The surface this binder covers runs from a helix and its neighbouring loops across to a group of strands, and mixes exposed aromatic and aliphatic side chains with acidic ones. It belongs to a helix-turn-helix protein from Micrococcales, and the binder is a helical minibinder of 90 residues. All structures and binding outcomes described here are computed, not measured.

Target sequence: MRRDALVEDLDARQQEAAARDGVELLSVLSDSGLAWRDVAKLAGVTVPAVQKWRRGEGMSGARRLALARIVAMLDILGEHFVSDPASWLEMPVKDGVAISRLQLLAQGRFDLVLLLIADDTAPAVEVDRILDEYDADWRSTLIDDQFESFLASDGVVSIKVAAQA

Starting binder sequence: SREENKEVLDKLAEELREMRRIIKSIDTDDKRLLRALSFAFNQLFEMLNKINVMYNLGGDPEEIAKSLELLGKAIEKHMKIVKAVFEAAQ

Every mutation is in the binder. Each variant is made from, and compared with, the parent: the best design so far, initially the starting sequence.

What happens on changing arginine 35 to lysine and leucine 48 to methionine? Both sit in the binder's second helix, where Arg35 rests against target Ile143 and Phe147, and Leu48 grazes target Ser83.

Result: The variant is a poorer predicted binder, so the parent stays. Lys35 keeps Ile143 but loses Phe147, while Met48 remains marginal. The lost aromatic contact may be the cost, though the two mutations are not separated.

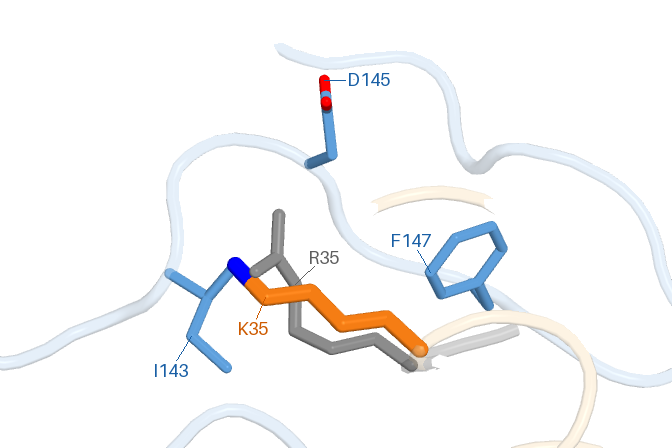
Arginine 35 to lysine, with the old side chain in gray, the new one in orange, and target Ile143, Asp145 and Phe147 in blue. In every panel, a dashed line is a polar contact in that particular model; some don't hold up in repeat predictions, and the text doesn't count them.

How does the design respond to glutamate 46 to tryptophan with asparagine 56 to arginine? These second-helix residues lie against target Met91 and Phe81, respectively.

Result: By the model, it is less likely to bind, and both mutations are dropped. Trp46 finds no stable partner, and Arg56 only brushes Phe81. Both side chains are larger yet touch less, so either could be responsible.

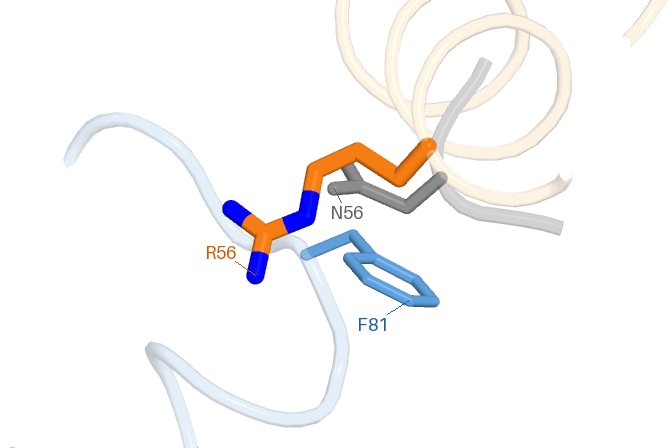
Asparagine 56 to arginine, beside target Phe81.

What about asparagine 49 to glutamine? From the second helix, Asn49 hydrogen-bonds to the backbone and side chain of target Ser83.

Result: This is a far better predicted binder and becomes the parent. Gln49 hydrogen-bonds to the backbone of target His80 and Phe81 and rests against Val82, while binder Leu57 gains contact with Phe81. The extra methylene probably lets the amide reach further along the target's loop.

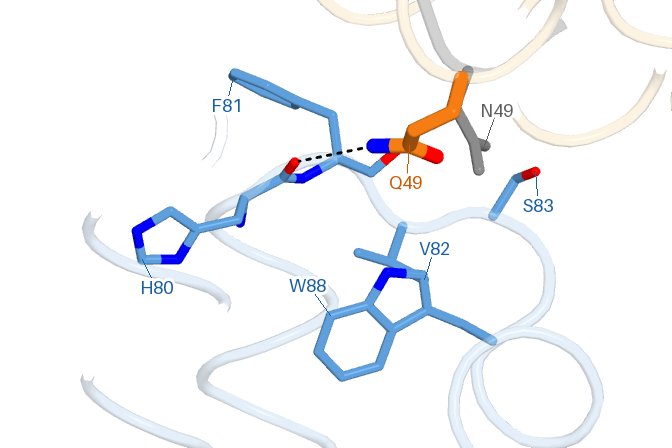
Asparagine 49 to glutamine, with target His80, Phe81, Val82, Ser83 and Trp88.

What does arginine 35 to leucine do? In this parent, Arg35 leans on target Ile143.

Result: The variant is less likely to bind, by the model, and is set aside. Leu35 still touches Ile143, but binder Lys77 loses contact with target Val156. Arginine's long reach and charged guanidinium may suit a site near target Asp145, which would also fit the lysine variant.

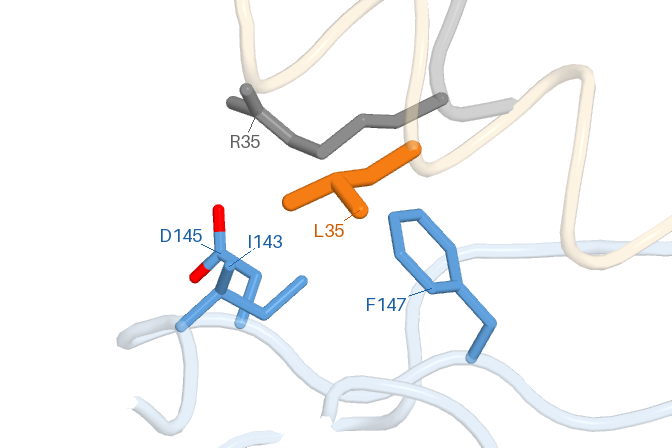
Arginine 35 to leucine, near target Ile143, Asp145 and Phe147.

How does glutamine 43 to asparagine fare? Gln43, midway along the second helix, hydrogen-bonds to target Asp95.

Result: Predicted binding is about the same, and the parent is retained. The shorter Asn43 gives up that bond and only skims target Ser149 and Ile159. The bond seems to contribute little, perhaps because water can satisfy both partners.

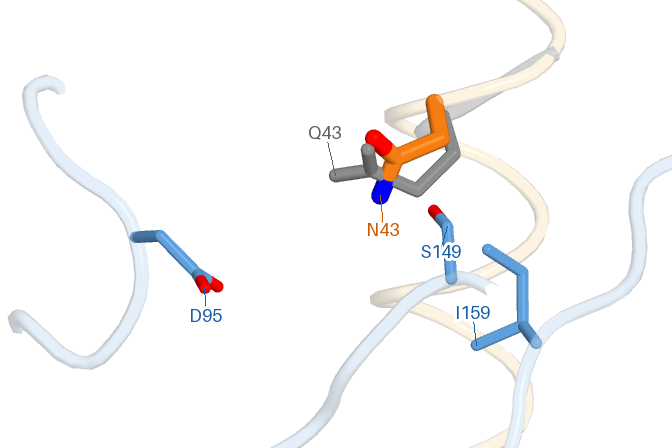
Glutamine 43 to asparagine, with target Asp95, Ser149 and Ile159.

What follows from glutamine 49 to valine? Gln49 bonds to the backbone of target His80 and Phe81 and touches Val82.

Result: Valine makes a far poorer predicted binder, so glutamine stays. Val49 has only a glancing contact with Phe81. Its short, nonpolar side chain cannot hydrogen-bond to the loop, which likely explains the large loss.

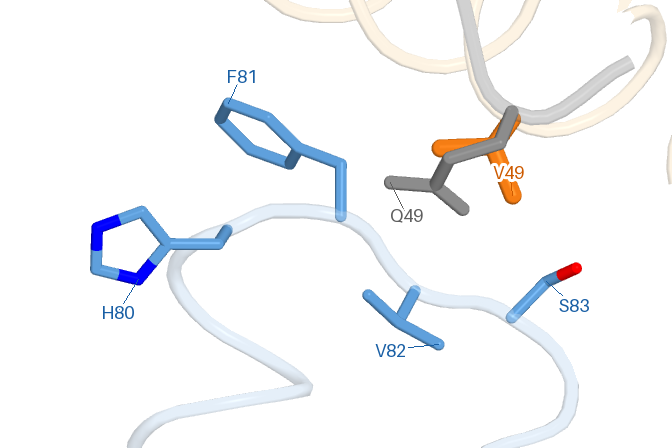
Glutamine 49 to valine, alongside target His80, Phe81, Val82 and Ser83.

What if alanine 36 to methionine is paired with asparagine 42 to isoleucine? On the second helix, Ala36 meets target Phe147 and Asn42 meets target Met91.

Result: The model makes this variant less likely to bind, and neither mutation is kept. Met36 still meets Phe147, and Ile42 touches target Pro92 as well as Met91. Binder Gln43 loses its bond to target Asp95, but that loss is tolerated in the Asn43 variant, so the contacts offer no clear explanation.

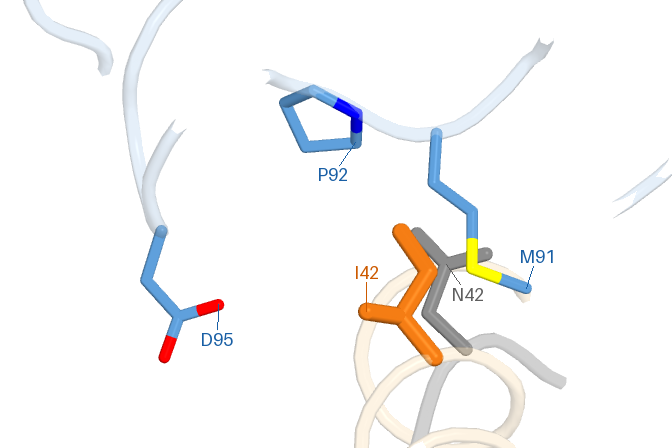
Asparagine 42 to isoleucine, with target Met91, Pro92 and Asp95.

What is the effect of valine 53 to isoleucine? Val53, late in the second helix, sits against target Phe81.

Result: The variant is about as likely to bind, by the model, and valine remains. Ile53 touches the same ring, and its extra carbon apparently adds little.

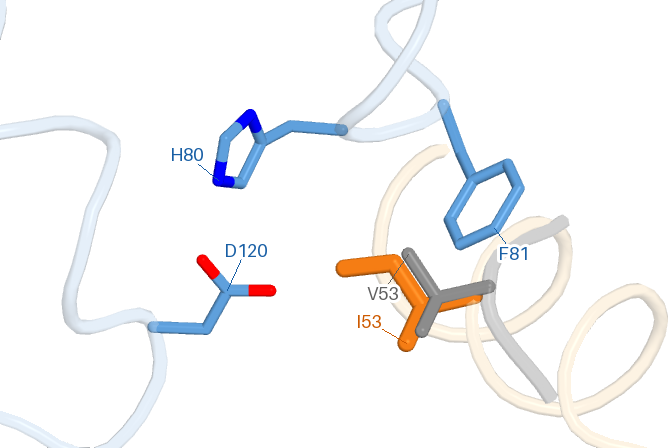
Valine 53 to isoleucine, near target His80, Phe81 and Asp120.

How does alanine 36 to tyrosine compare with the parent? The methyl group of Ala36 touches Phe147 on one of the target's strands.

Result: Tyrosine gives a better predicted binder, which becomes the parent. Tyr36 spans target Phe147 and Ile159; binder Arg35 also gains contact with target Asp145, and binder Gln43 with Ile159. The broad ring probably covers this hydrophobic patch more fully than alanine or methionine does.

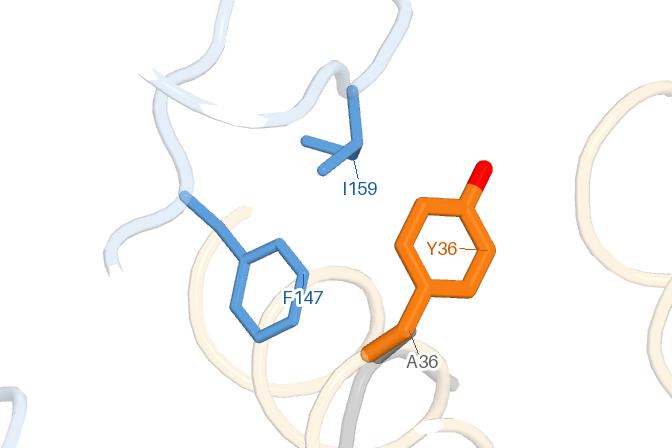
Alanine 36 to tyrosine, beside target Phe147 and Ile159.

What comes of alanine 13 to isoleucine together with phenylalanine 41 to histidine? Ala13, in the first helix, scarcely reaches target Ser83, and Phe41, in the second, just grazes target Ser87.

Result: By the model, this variant is more likely to bind, and both mutations are carried forward. Ile13 settles against Ser83, while His41 has no lasting target contact. Binder Arg17 gains a salt bridge to target Asp84, and binder Arg32 engages target Phe147 and the Asp145 backbone. Contacts fade between binder Arg35 and Asp145, and between binder Val53 and target Phe81. The binder may be seated a little differently, but neither mutation can be credited alone.

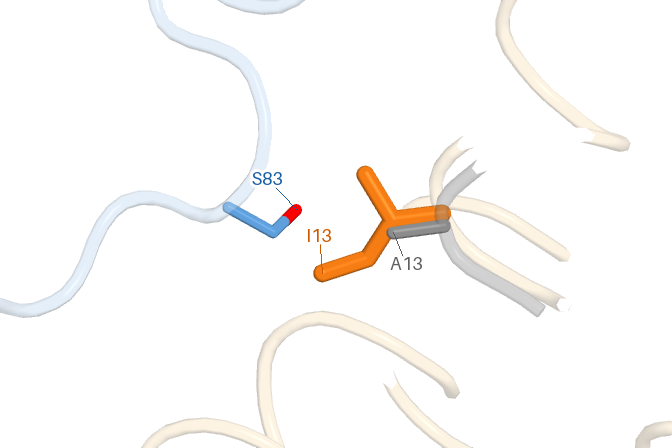
Alanine 13 to isoleucine, next to target Ser83.

What happens with alanine 40 to methionine and valine 53 to phenylalanine? Ala40, in the second helix, lies against target Ile159, and Val53 now only brushes target His80 and Phe81.

Result: The pair yields a poorer predicted binder and is dropped. Met40 keeps Ile159 and Phe53 meets Phe81, but binder Leu57 loses Phe81, and binder Arg32 loses target Phe147 and the Asp145 backbone. Added bulk at either site may push other parts of the helix away.

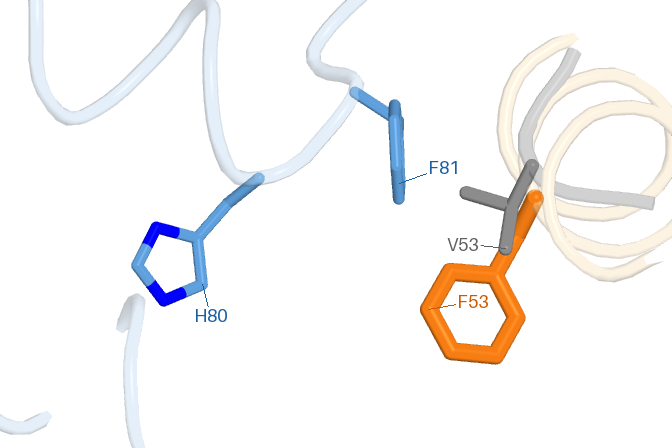
Valine 53 to phenylalanine, with target His80 and Phe81.

How about tyrosine 36 to leucine with asparagine 42 to phenylalanine? Tyr36 covers target Phe147 and Ile159, and Asn42 touches target Met91.

Result: This variant is far less likely to bind, by the model, so the parent stands. Leu36 keeps only Phe147, while Phe42 spreads over target Glu90, Met91 and Pro92. Binder Arg32 rests against target Asp145 but loses its backbone bond there and its contact with Phe147. Reduced cover of the strands, crowding at position 42, or both could be responsible.

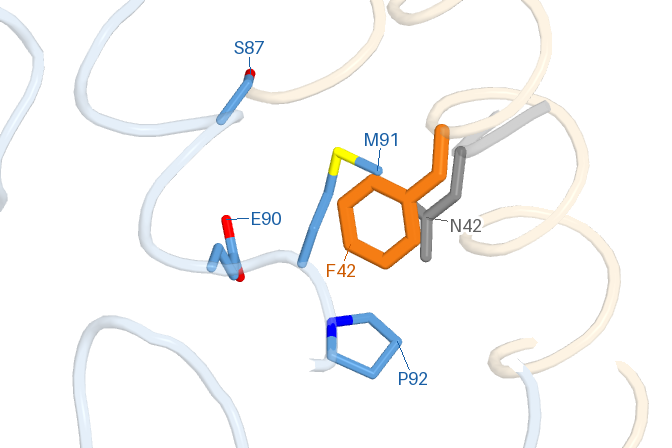
Asparagine 42 to phenylalanine, among target Ser87, Glu90, Met91 and Pro92.

What does isoleucine 13 to valine change? Ile13 sits against target Ser83.

Result: The two designs are comparable predicted binders, and isoleucine stays. Val13 only lightly touches target Ser83 and Asp84, which suggests that close packing here is not essential.

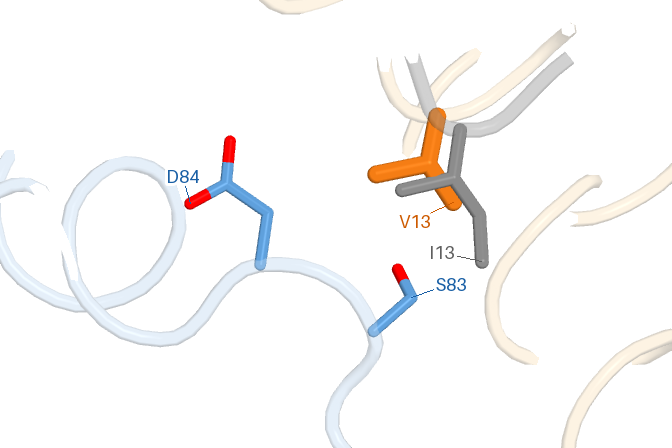
Isoleucine 13 to valine, near target Ser83 and Asp84.

How does the design take asparagine 56 to tyrosine? Asn56 lies against the ring of target Phe81.

Result: The modelled likelihood of binding is essentially unchanged, and the parent is kept. Tyr56 also lies against Phe81 and finds no further partner, which may be why a ring brings no advantage.

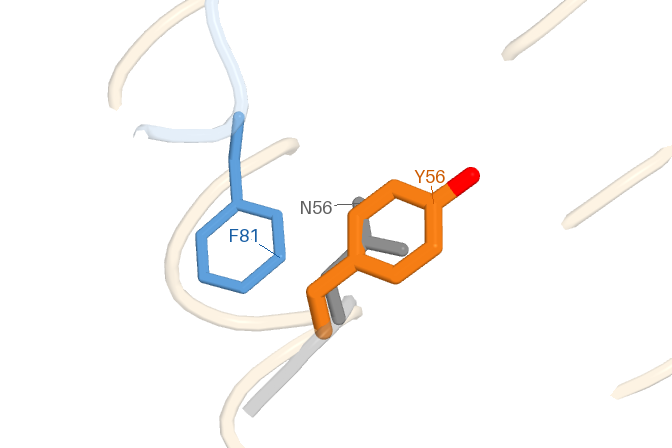
Asparagine 56 to tyrosine, beside target Phe81.

What is the outcome of glutamine 49 to glutamate? In this parent, Gln49 bonds to the backbone of target Phe81 and Ser83 and to the Ser83 hydroxyl, and it touches Val82.

Result: Glutamate makes a poorer predicted binder and is not adopted. Glu49 holds on to Val82 and Ser83 but loses the Phe81 bond, plausibly because a carboxylate, unlike an amide, cannot donate a hydrogen bond. Elsewhere, binder Glu46 comes close to the similarly charged target Asp95, binder Asn52 loses target Ser83, and binder Arg32 loses target Phe147 and the Asp145 backbone.

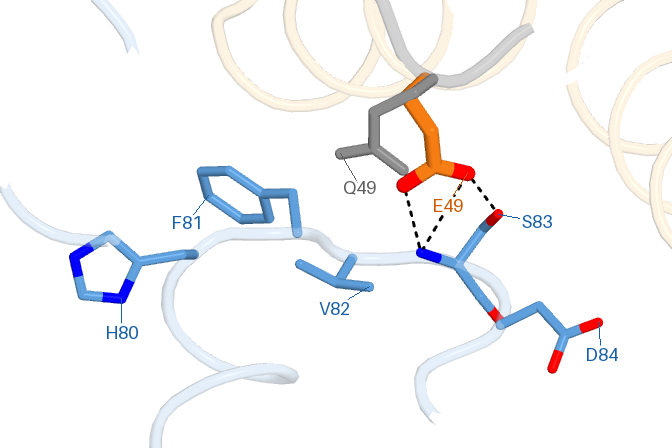
Glutamine 49 to glutamate, with the target stretch from His80 to Asp84.

What about phenylalanine 39 to methionine? From the second helix, Phe39 contacts target Asp95, Phe147, Glu148 and Ile159.

Result: Binding is less likely, by the model, so phenylalanine remains. Met39 retains only Phe147, and binder Arg32 trades its backbone bond to target Asp145 for simple contact. A narrow, flexible chain probably cannot fill the space that the ring occupies.

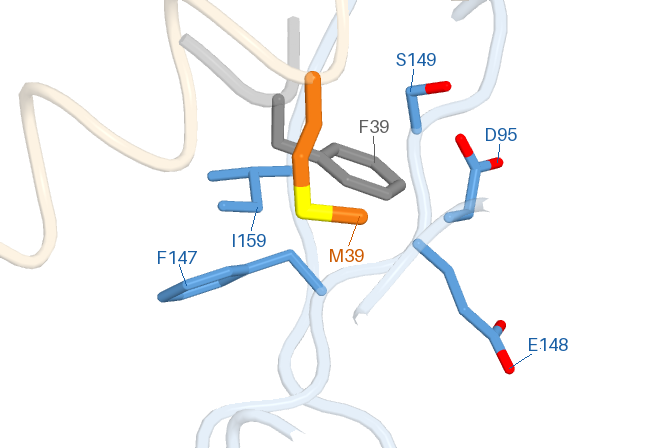
Phenylalanine 39 to methionine, with target Asp95, Phe147, Glu148, Ser149 and Ile159.

How does arginine 17 to alanine turn out? Arg17, in the first helix, lies against target Asp84 and forms a salt bridge with it.

Result: The variant is a poorer predicted binder, and arginine is retained. Ala17 hardly reaches Asp84, and binder Arg32 loses target Phe147 and the Asp145 backbone. Removal of the charge pair is the likeliest cause.

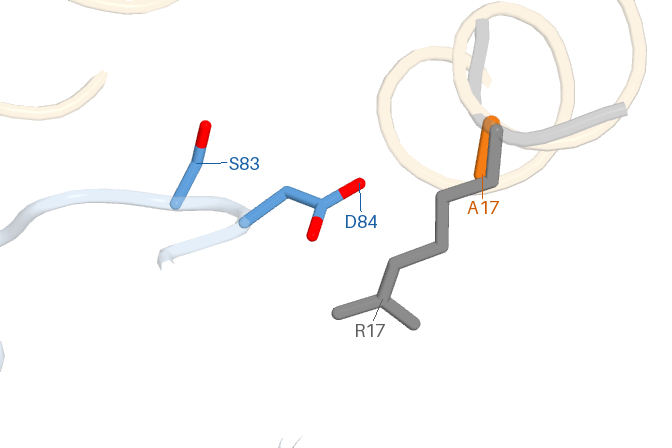
Arginine 17 to alanine, near target Ser83 and Asp84.

What do methionine 47 to tryptophan and asparagine 52 to isoleucine do together? In the second helix, Met47 touches target Val157, while Asn52 bonds to the backbone of target Phe81 and touches Ser83.

Result: They leave the design less likely to bind, by the model, and are not kept. Trp47 still meets Val157, but Ile52 only skims Phe81 and Ser83. Binder Arg17 gains a bond to the Ser83 backbone and binder Val53 regains Phe81, while binder Arg32 rests on target Asp145 but loses that backbone bond and target Phe147. Losing the Asn52 amide is a plausible cause, though tryptophan's bulk may also matter.

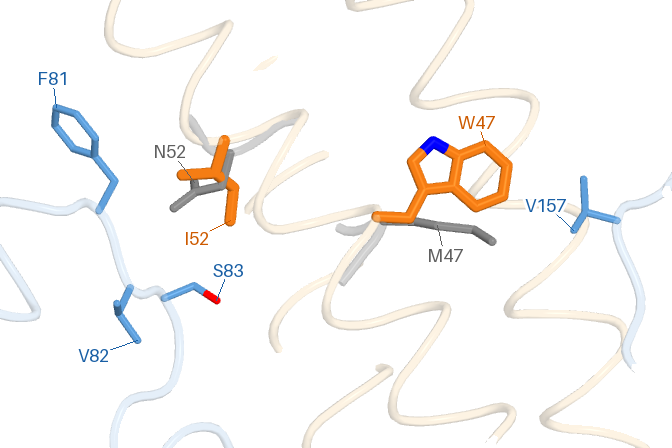
Asparagine 52 to isoleucine and methionine 47 to tryptophan, with target Phe81, Val82, Ser83 and Val157.

The best design overall carries alanine 13 to isoleucine, alanine 36 to tyrosine, phenylalanine 41 to histidine and asparagine 49 to glutamine. It is a far better predicted binder than the start, and its interface is modelled with confidence.

Its sequence: SREENKEVLDKLIEELREMRRIIKSIDTDDKRLLRYLSFAHNQLFEMLQKINVMYNLGGDPEEIAKSLELLGKAIEKHMKIVKAVFEAAQ

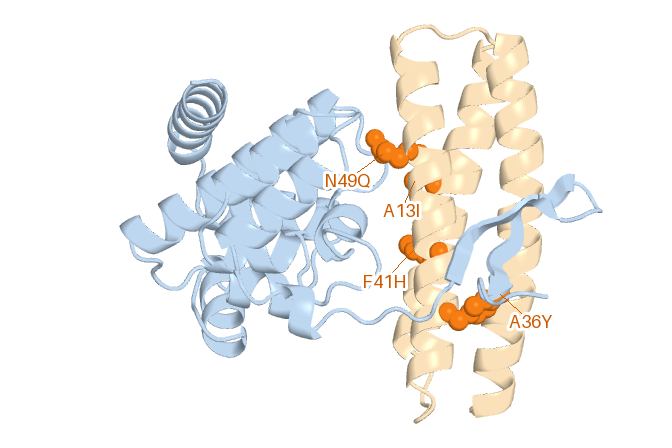
The whole final complex, with the target in pale blue, the binder in pale orange, and side chains that differ from the start as orange spheres.

Against this target, the predictions favor a helix that offers amides to the loop around target Phe81 and aromatic rings to the strands. The clearest preference is glutamine at binder position 49, apparently for its reach and its ability to donate hydrogen bonds to the backbone, with binder Asn52 bonding alongside it. Binder Tyr36 and Phe39 cover target Phe147 and Ile159. Arginine is favored at binder positions 17 and 35, opposite target Asp84 and Asp145. Binder Phe45 against target Trp88 and Met91, and salt bridges from binder Arg20 and Lys24 to target Glu90, are also part of the modelled interface, though no variant tests them.

The predictions tolerate valine at binder position 13, asparagine at 43, isoleucine at 53 and tyrosine at 56. They disfavor a shorter or acidic residue at 49, methionine in place of the ring at 39, and loss of arginine at 17 or 35. Larger hydrophobic residues at 40, 42, 46 and 47 appear only in poorer predicted binders, but always alongside another mutation, so the case for avoiding them is less certain.